# Substitutions in a minibinder against a *Rhizoctonia solani* DUF6593 protein

Target, the DUF6593 domain-containing protein of *Rhizoctonia solani*: MSHETQVMTTYTYTLSRGSPTNTVLNGPPGTAEYVISTPFRLGGTQTTITQEGRVIATIQWNVFKKDTVTIDDRTSTVKEAFPKMKLLSTSRTYTTLNGERFKWKGTNKLCCISVETHNTLAMYERAIFSRVRKKPHVLTISPIADYLVEVLIVTWVIAERKARSRRRSGGVVIVGARRNRINNAA

Starting minibinder: FYELLKSFIDELAEIDPQFAQQFKIFNDQAWAEYLEVTGVKSLSEVSDAELKKAFIKILEKFEDFFLDEDQQPHYEEHLSLFNRFKELAAQ

Modelled complex:
Amino acid sequence: MSHETQVMTTYTYTLSRGSPTNTVLNGPPGTAEYVISTPFRLGGTQTTITQEGRVIATIQWNVFKKDTVTIDDRTSTVKEAFPKMKLLSTSRTYTTLNGERFKWKGTNKLCCISVETHNTLAMYERAIFSRVRKKPHVLTISPIADYLVEVLIVTWVIAERKARSRRRSGGVVIVGARRNRINNAA
Amino acid sequence: FYELLKSFIDELAEIDPQFAQQFKIFNDQAWAEYLEVTGVKSLSEVSDAELKKAFIKILEKFEDFFLDEDQQPHYEEHLSLFNRFKELAAQ
């Protein structure tokens, strides 16, 4: 059997809620807590990510205007901060200050991969609540990416929200094949 | 269009009045955003078809943010309602 299982749990964050925009990330004892909040008083359209009470990022979600993200008092659109590598790509890349690039992939299970090394930097797995198995929402960050925890959390929030949209729209698109009856009725 | 919006809000309020209030705030902000982006001075100047297209987008975005399977006690009812009104608006 594999001998490496312990390395994968160094930065395991359990989510208090399944929402990427309203949850608390609880890591190992002694590690910083991250609170992700989207208060109703602003129509629920601004997400603030705090580390131990300090704001590390703010995301403004819009309907008709472009979404924006603010990190270190610098605001850019989500598209500018996380551009697509290719026109037809469904994944977006983030470039660190040192020029290292990573991207989030997937829909039901998210995986963050270094563009240069192909190493897995982080993984997000949604909760499972079945009579056979119960597993909480978990964001796991690889020890090799421990210097990127803050930016991985910020980019995960964006990626997971977009993945939720794809899962719901993908269900509509897949159900859209079932929805052929609507097109036929037209 | 305005009758469709009113009907949606009324039905949402029957399921969860607090959630309906959240939608009203979101919806008002989204329409202000629409006017800003399009440069249109008043929604009365926008065709019924274009209002319905914009409304569908508002519903989709609201769902993405606030309709969470893990956290909604009325998830199935909300989902059914949102899907029905998106279809009505597409007609």

All structures and binding outcomes described here were predicted computationally, not measured.

## Helices 3 and 4 and their connecting loop

Round 1 substituted E to D at binder position 87, and with this in place the binder was predicted to match the starting design. Neither side chain, on helix 4, made lasting contact with the target. The substitution was dropped, since only predicted improvements replaced the parent, the best design so far.

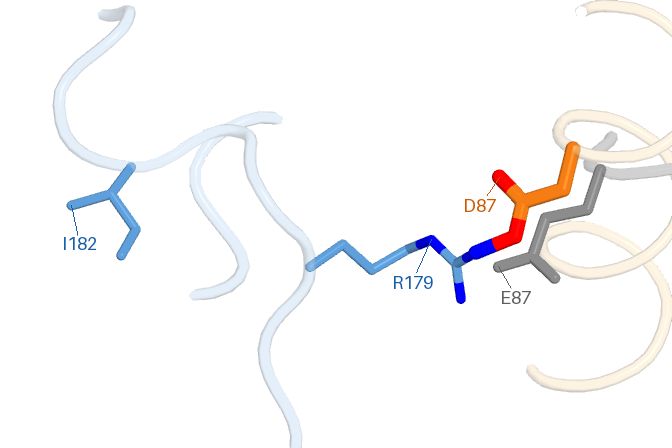
E to D at position 87 with target R179 and I182, showing the old side chain in gray, the new in orange and target residues in blue. Here and below, any dashes link polar atoms that lie close in one sampled model; some don't hold up in repeat predictions, and the text doesn't count them.

Round 2 combined F to V at position 65, Q to E at position 71 and L to N at position 79. The variant was predicted to bind better and became the parent. On helix 3, V65 still lay against target W61, left target R161 and hydrogen-bonded through its backbone to target T21. In the loop, E71 stayed on target R17 and added a hydrogen bond to the target G18 backbone, while N79 only grazed target R168. An acid beside arginine plausibly helped, but no substitution was isolated.

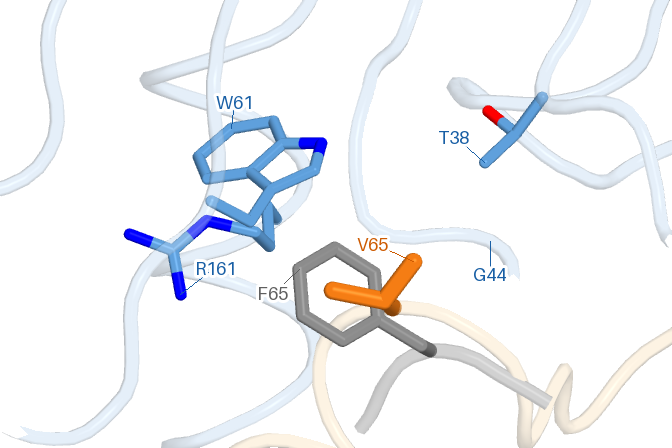
F to V at position 65 with target T38, G44, W61 and R161.

In round 3, E to Q at position 63 had essentially no effect on computed binding and was not kept. This helix 3 residue still rested on target R168 but lost its salt bridge there, suggesting that the charge pair contributed little.

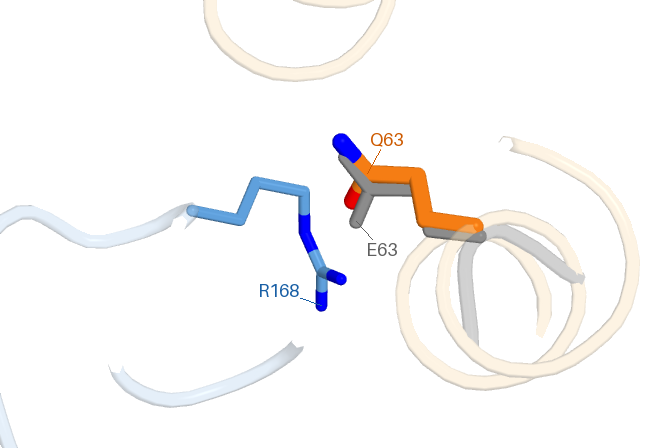
E to Q at position 63 with target R168.

## Helices 2 and 3 and neighboring positions

Round 4 introduced Q to F at position 22, Q to L at position 29 and E to H at position 71, and predicted affinity slipped. On helix 2, F22 remained against target F40, and L29 settled on target G43, which Q29 had only brushed. H71 left target R17 and G18 for F129 and H137. Losing the glutamate's contacts may have mattered, though the effects could not be separated.

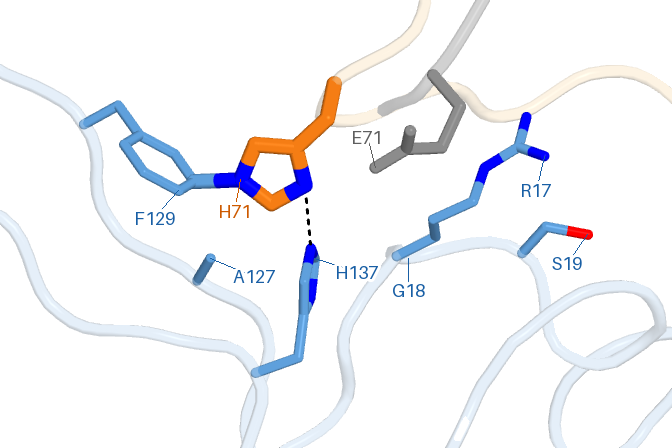
E to H at position 71 with target R17, G18, F129 and H137.

In round 5, K to F at position 57 appeared to impair modelled binding. Both side chains lay against target F64, so the ring gained no new partner, while binder K61, one turn along helix 3, lost touch with target W61. The cost may have been indirect.

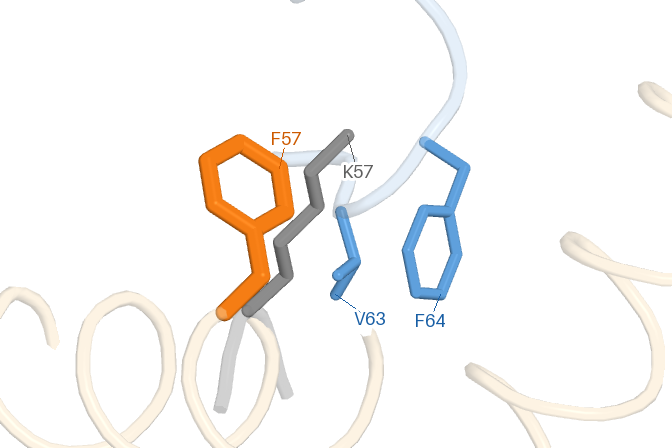
K to F at position 57 with target V63 and F64.

After K to Y at position 61 in round 6, the complex was expected to form far less readily. The lysine had lain along target W61, N62 and V63, hydrogen-bonded to the N62 backbone and formed a salt bridge with target D67. Tyrosine kept only the packing against N62 and V63. The binder shifted, and its E69 and D70 lost salt bridges to target R126.

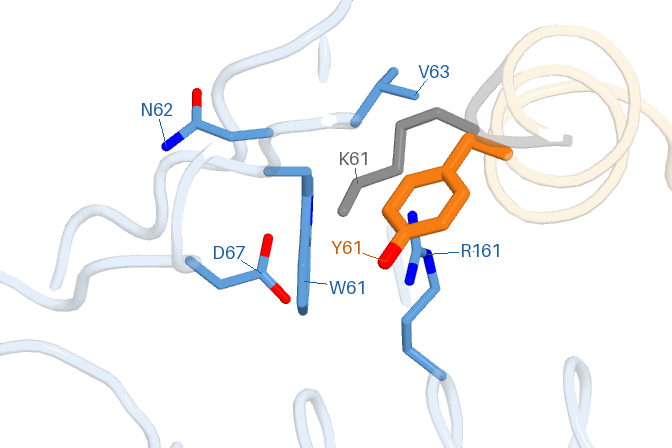
K to Y at position 61 with target W61, N62, V63 and D67.

With S to A at position 7 and E to L at position 63 in place, the round 7 binder was predicted to outbind the parent and replaced it. Position 7, on helix 1, had no stable target contact before or after. L63 gave up the salt bridge to target R168 but stayed against that residue, now joined by binder N79, and binder Q29 hydrogen-bonded to the target L42 backbone. Leucine may suit the arginine's aliphatic stem, and alanine may stabilize the helix; neither was tested alone.

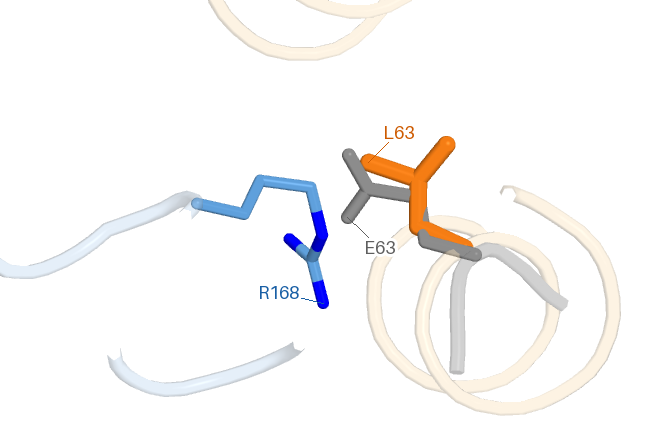
E to L at position 63 with target R168.

Round 8 repeated K to Y at position 61 on the new parent, and the variant was predicted to bind far worse. This time tyrosine preserved the packing and the bond to the target N62 backbone, and even hydrogen-bonded to target D67. The binder nevertheless moved, and its D68 lost bonds to target S19 and R164. Both rounds suggested that a neutral ring could not replace lysine's charge opposite D67.

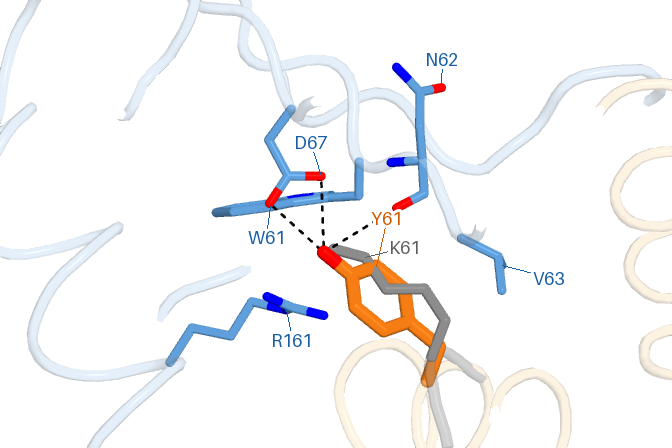
K to Y at position 61 with target W61, N62, V63, D67 and R161.

## The acidic loop and its flanking helices

In round 9, D to E at position 70 weakened predicted binding. The loop residue retained salt bridges to target R126 and R164 and contact with H137, but no longer touched target G18. Because charge was unchanged, the extra methylene probably fitted less well.

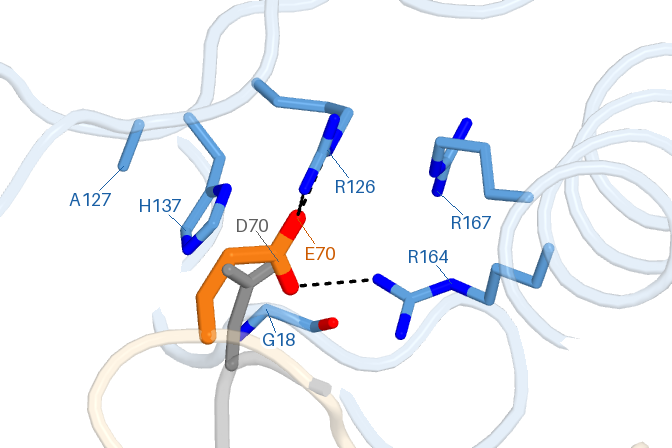
D to E at position 70 with target G18, R126, H137 and R164.

When D to N at position 64 was made in round 10, computed affinity was preserved and the parent was retained. Asparagine kept the hydrogen bonds from helix 3 to target R161 and S165 and replaced the salt bridge to target R168 with a hydrogen bond. Binder E60 gained a salt bridge to R168, perhaps compensating.

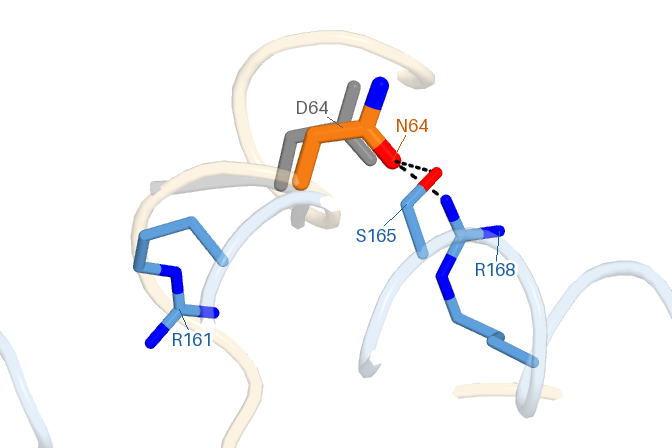
D to N at position 64 with target R161, S165 and R168.

Round 11 combined Y to A at position 34, E to P at position 69 and E to D at position 71, which together appeared to impair modelled binding severely. A34 still touched target F64. P69 lay against target G18, S19 and R164 but forfeited salt bridges to R126 and R167, and the shorter D71 lost hold of target R17 and G18. The binder shifted, plausibly because its loop had lost these anchors, although individual costs were unresolved.

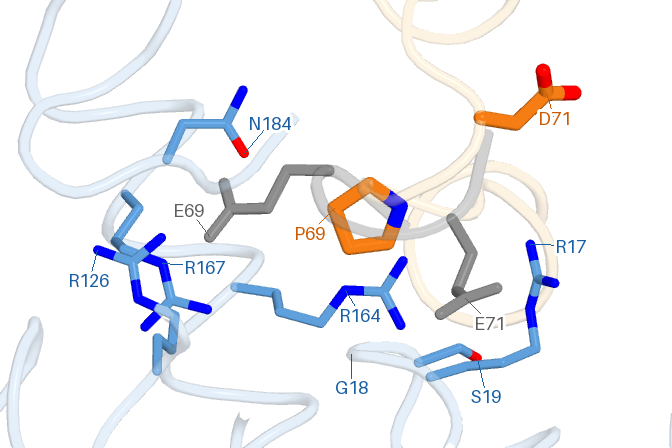
E to P at position 69 and E to D at position 71 with target R17, G18, R126 and R167.

After F to Y at position 26 and D to E at position 70 in round 12, the complex was expected to form less readily. On helix 2, Y26 touched target T45 as well as V63. With the binder repositioned, E70 kept only its contact with target H137 and lost its salt bridges. This agreed with round 9 and left the tyrosine's own effect unknown.

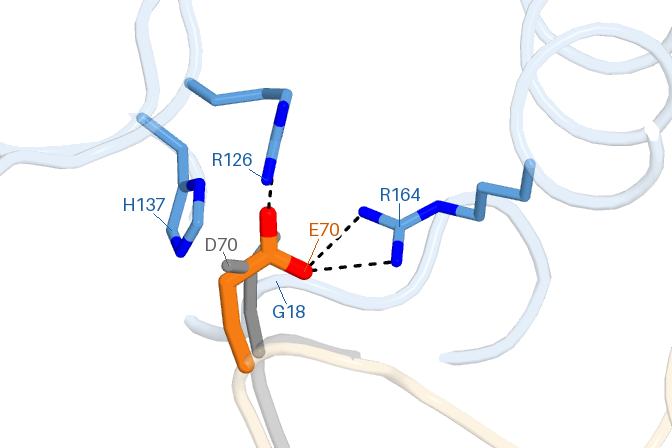
D to E at position 70 with target G18, R126, H137 and R164.

## The helical face and the end of helix 3

With Q to W at position 29, I to Y at position 58 and N to D at position 79, the round 13 binder was predicted to underperform the parent by a wide margin. W29 traded a hydrogen bond to the target L42 backbone for one to G43 and spread over target G44, N62 and V63. Y58 moved from target F64 to V63, and D79 formed a salt bridge with target R168. The larger rings may have caused the accompanying displacement of the binder.

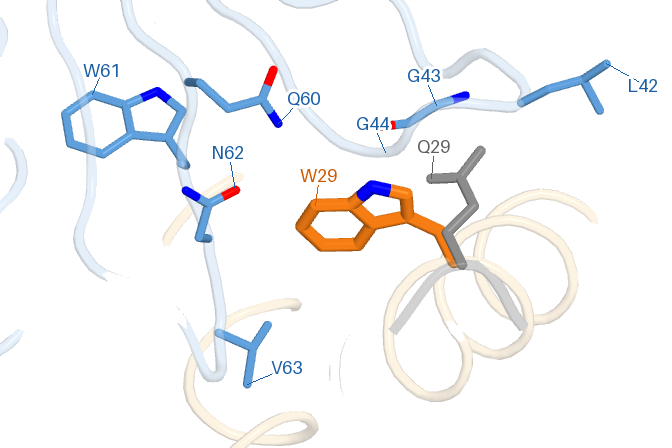
Q to W at position 29 with target L42, G43, G44, N62 and V63.

The round 14 variant, carrying V to N at position 65, L to F at position 67 and N to E at position 79, was predicted to bind worse. N65 stayed on target W61 and added hydrogen bonds to target T21, G44 and R161. The backbone of binder residue 67 switched from target R161 to R164, and E79 disengaged from target R168. The new bonds may not have offset losses such as binder K61's hold on target W61 and the N62 backbone.

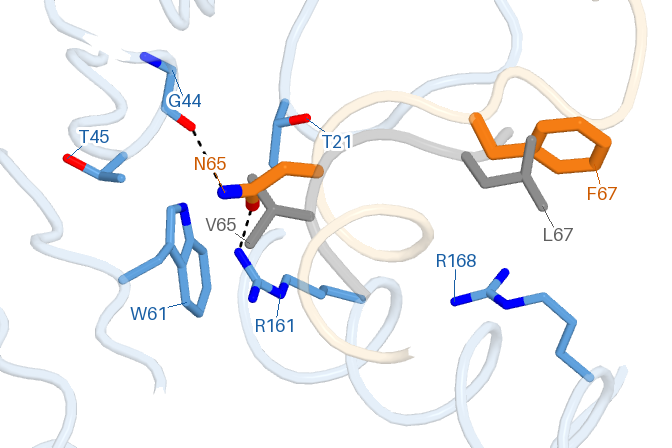
V to N at position 65 and L to F at position 67 with target T21, G44, W61 and R161.

Round 15 introduced I to L at position 25, D to Q at position 64 and E to Q at position 71, and predicted affinity fell. L25 sat more firmly on target F40, but Q64 lost target S165 and R168, and Q71 lost the salt bridge to target R17 and the hydrogen bond to G18. As asparagine had been tolerated at position 64, any penalty there more likely reflected length than charge.

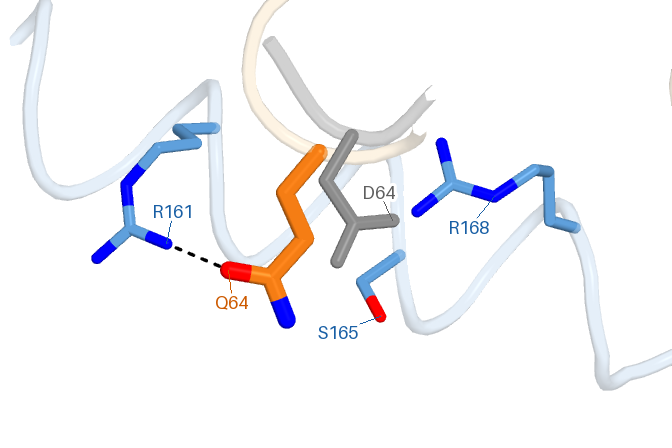
D to Q at position 64 with target R161, S165 and R168.

In round 16, L to W at position 63 together with E to N at position 71 weakened computed binding. Tryptophan rested on target R168 as leucine had, whereas the short, neutral N71 let go of target R17 and G18. The contacts pointed to position 71 without excluding a cost from tryptophan.

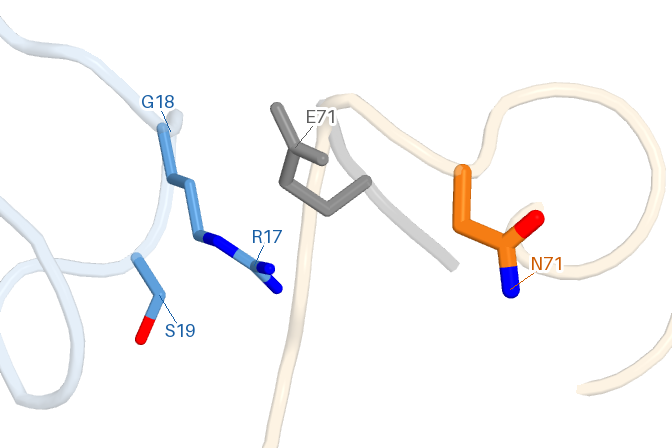
E to N at position 71 with target R17, G18 and S19.

In round 17, F to H at position 66 appeared to improve modelled binding and was kept. At the end of helix 3, phenylalanine had lain against target T38, F40 and T45. Histidine retained F40 and met target G44, hydrogen-bonding to its backbone, while binder I25, F26 and F62 gained contacts with target G43, T45 and F40, respectively. A smaller, polar ring probably suited the accessible backbone of this glycine-containing loop.

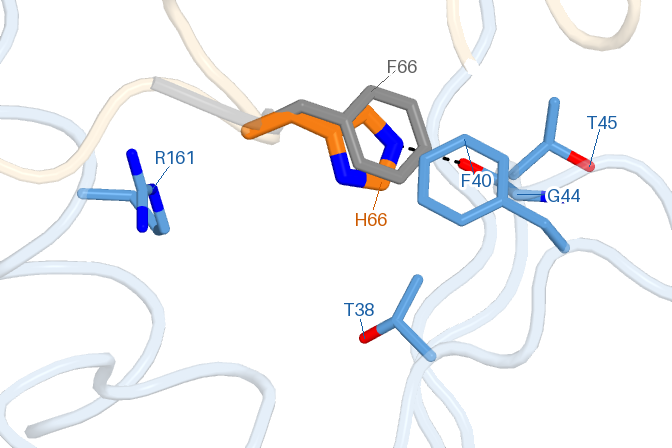
F to H at position 66 with target T38, F40, G44 and T45.

## The whole interface

The round 17 design was the best overall, with a confidently modelled interface and far better predicted binding than the start. It carried A7, L63, V65, H66, E71 and N79.

Final minibinder: FYELLKAFIDELAEIDPQFAQQFKIFNDQAWAEYLEVTGVKSLSEVSDAELKKAFIKILEKFLDVHLDEDEQPHYEEHNSLFNRFKELAAQ

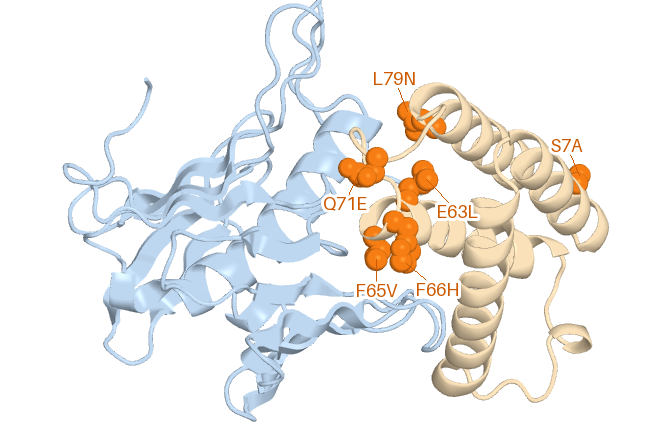
The final complex, with the target in pale blue, the binder in pale orange and side chains that differ from the start as orange spheres.

The predictions favored an acidic binder loop facing the target's arginines: D68 against R161 and R164, E69 against R126 and R167, D70 against R126 and R164, and E71 against R17. Length seemed to matter, with aspartate preferred at position 70 and, on evidence from combined substitutions, glutamate at 71.

On helix 3, they favored lysine at 61 opposite target D67, histidine at 66 beside target G44, and a short hydrogen-bonding residue, D or N, at 64. Aliphatic residues at 63 and 65 accompanied gains but were never isolated. Binder F26, A30, Y34, A54, K57 and I58 provided a largely nonpolar seat for target V63 and F64, whose backbone was held by binder E33.

The predictions disfavored tyrosine at 61 most clearly, and also phenylalanine at 57 and glutamate at 70. Combinations that removed loop acids or placed large rings at 29 and 58 fared poorly too, even when they made new contacts.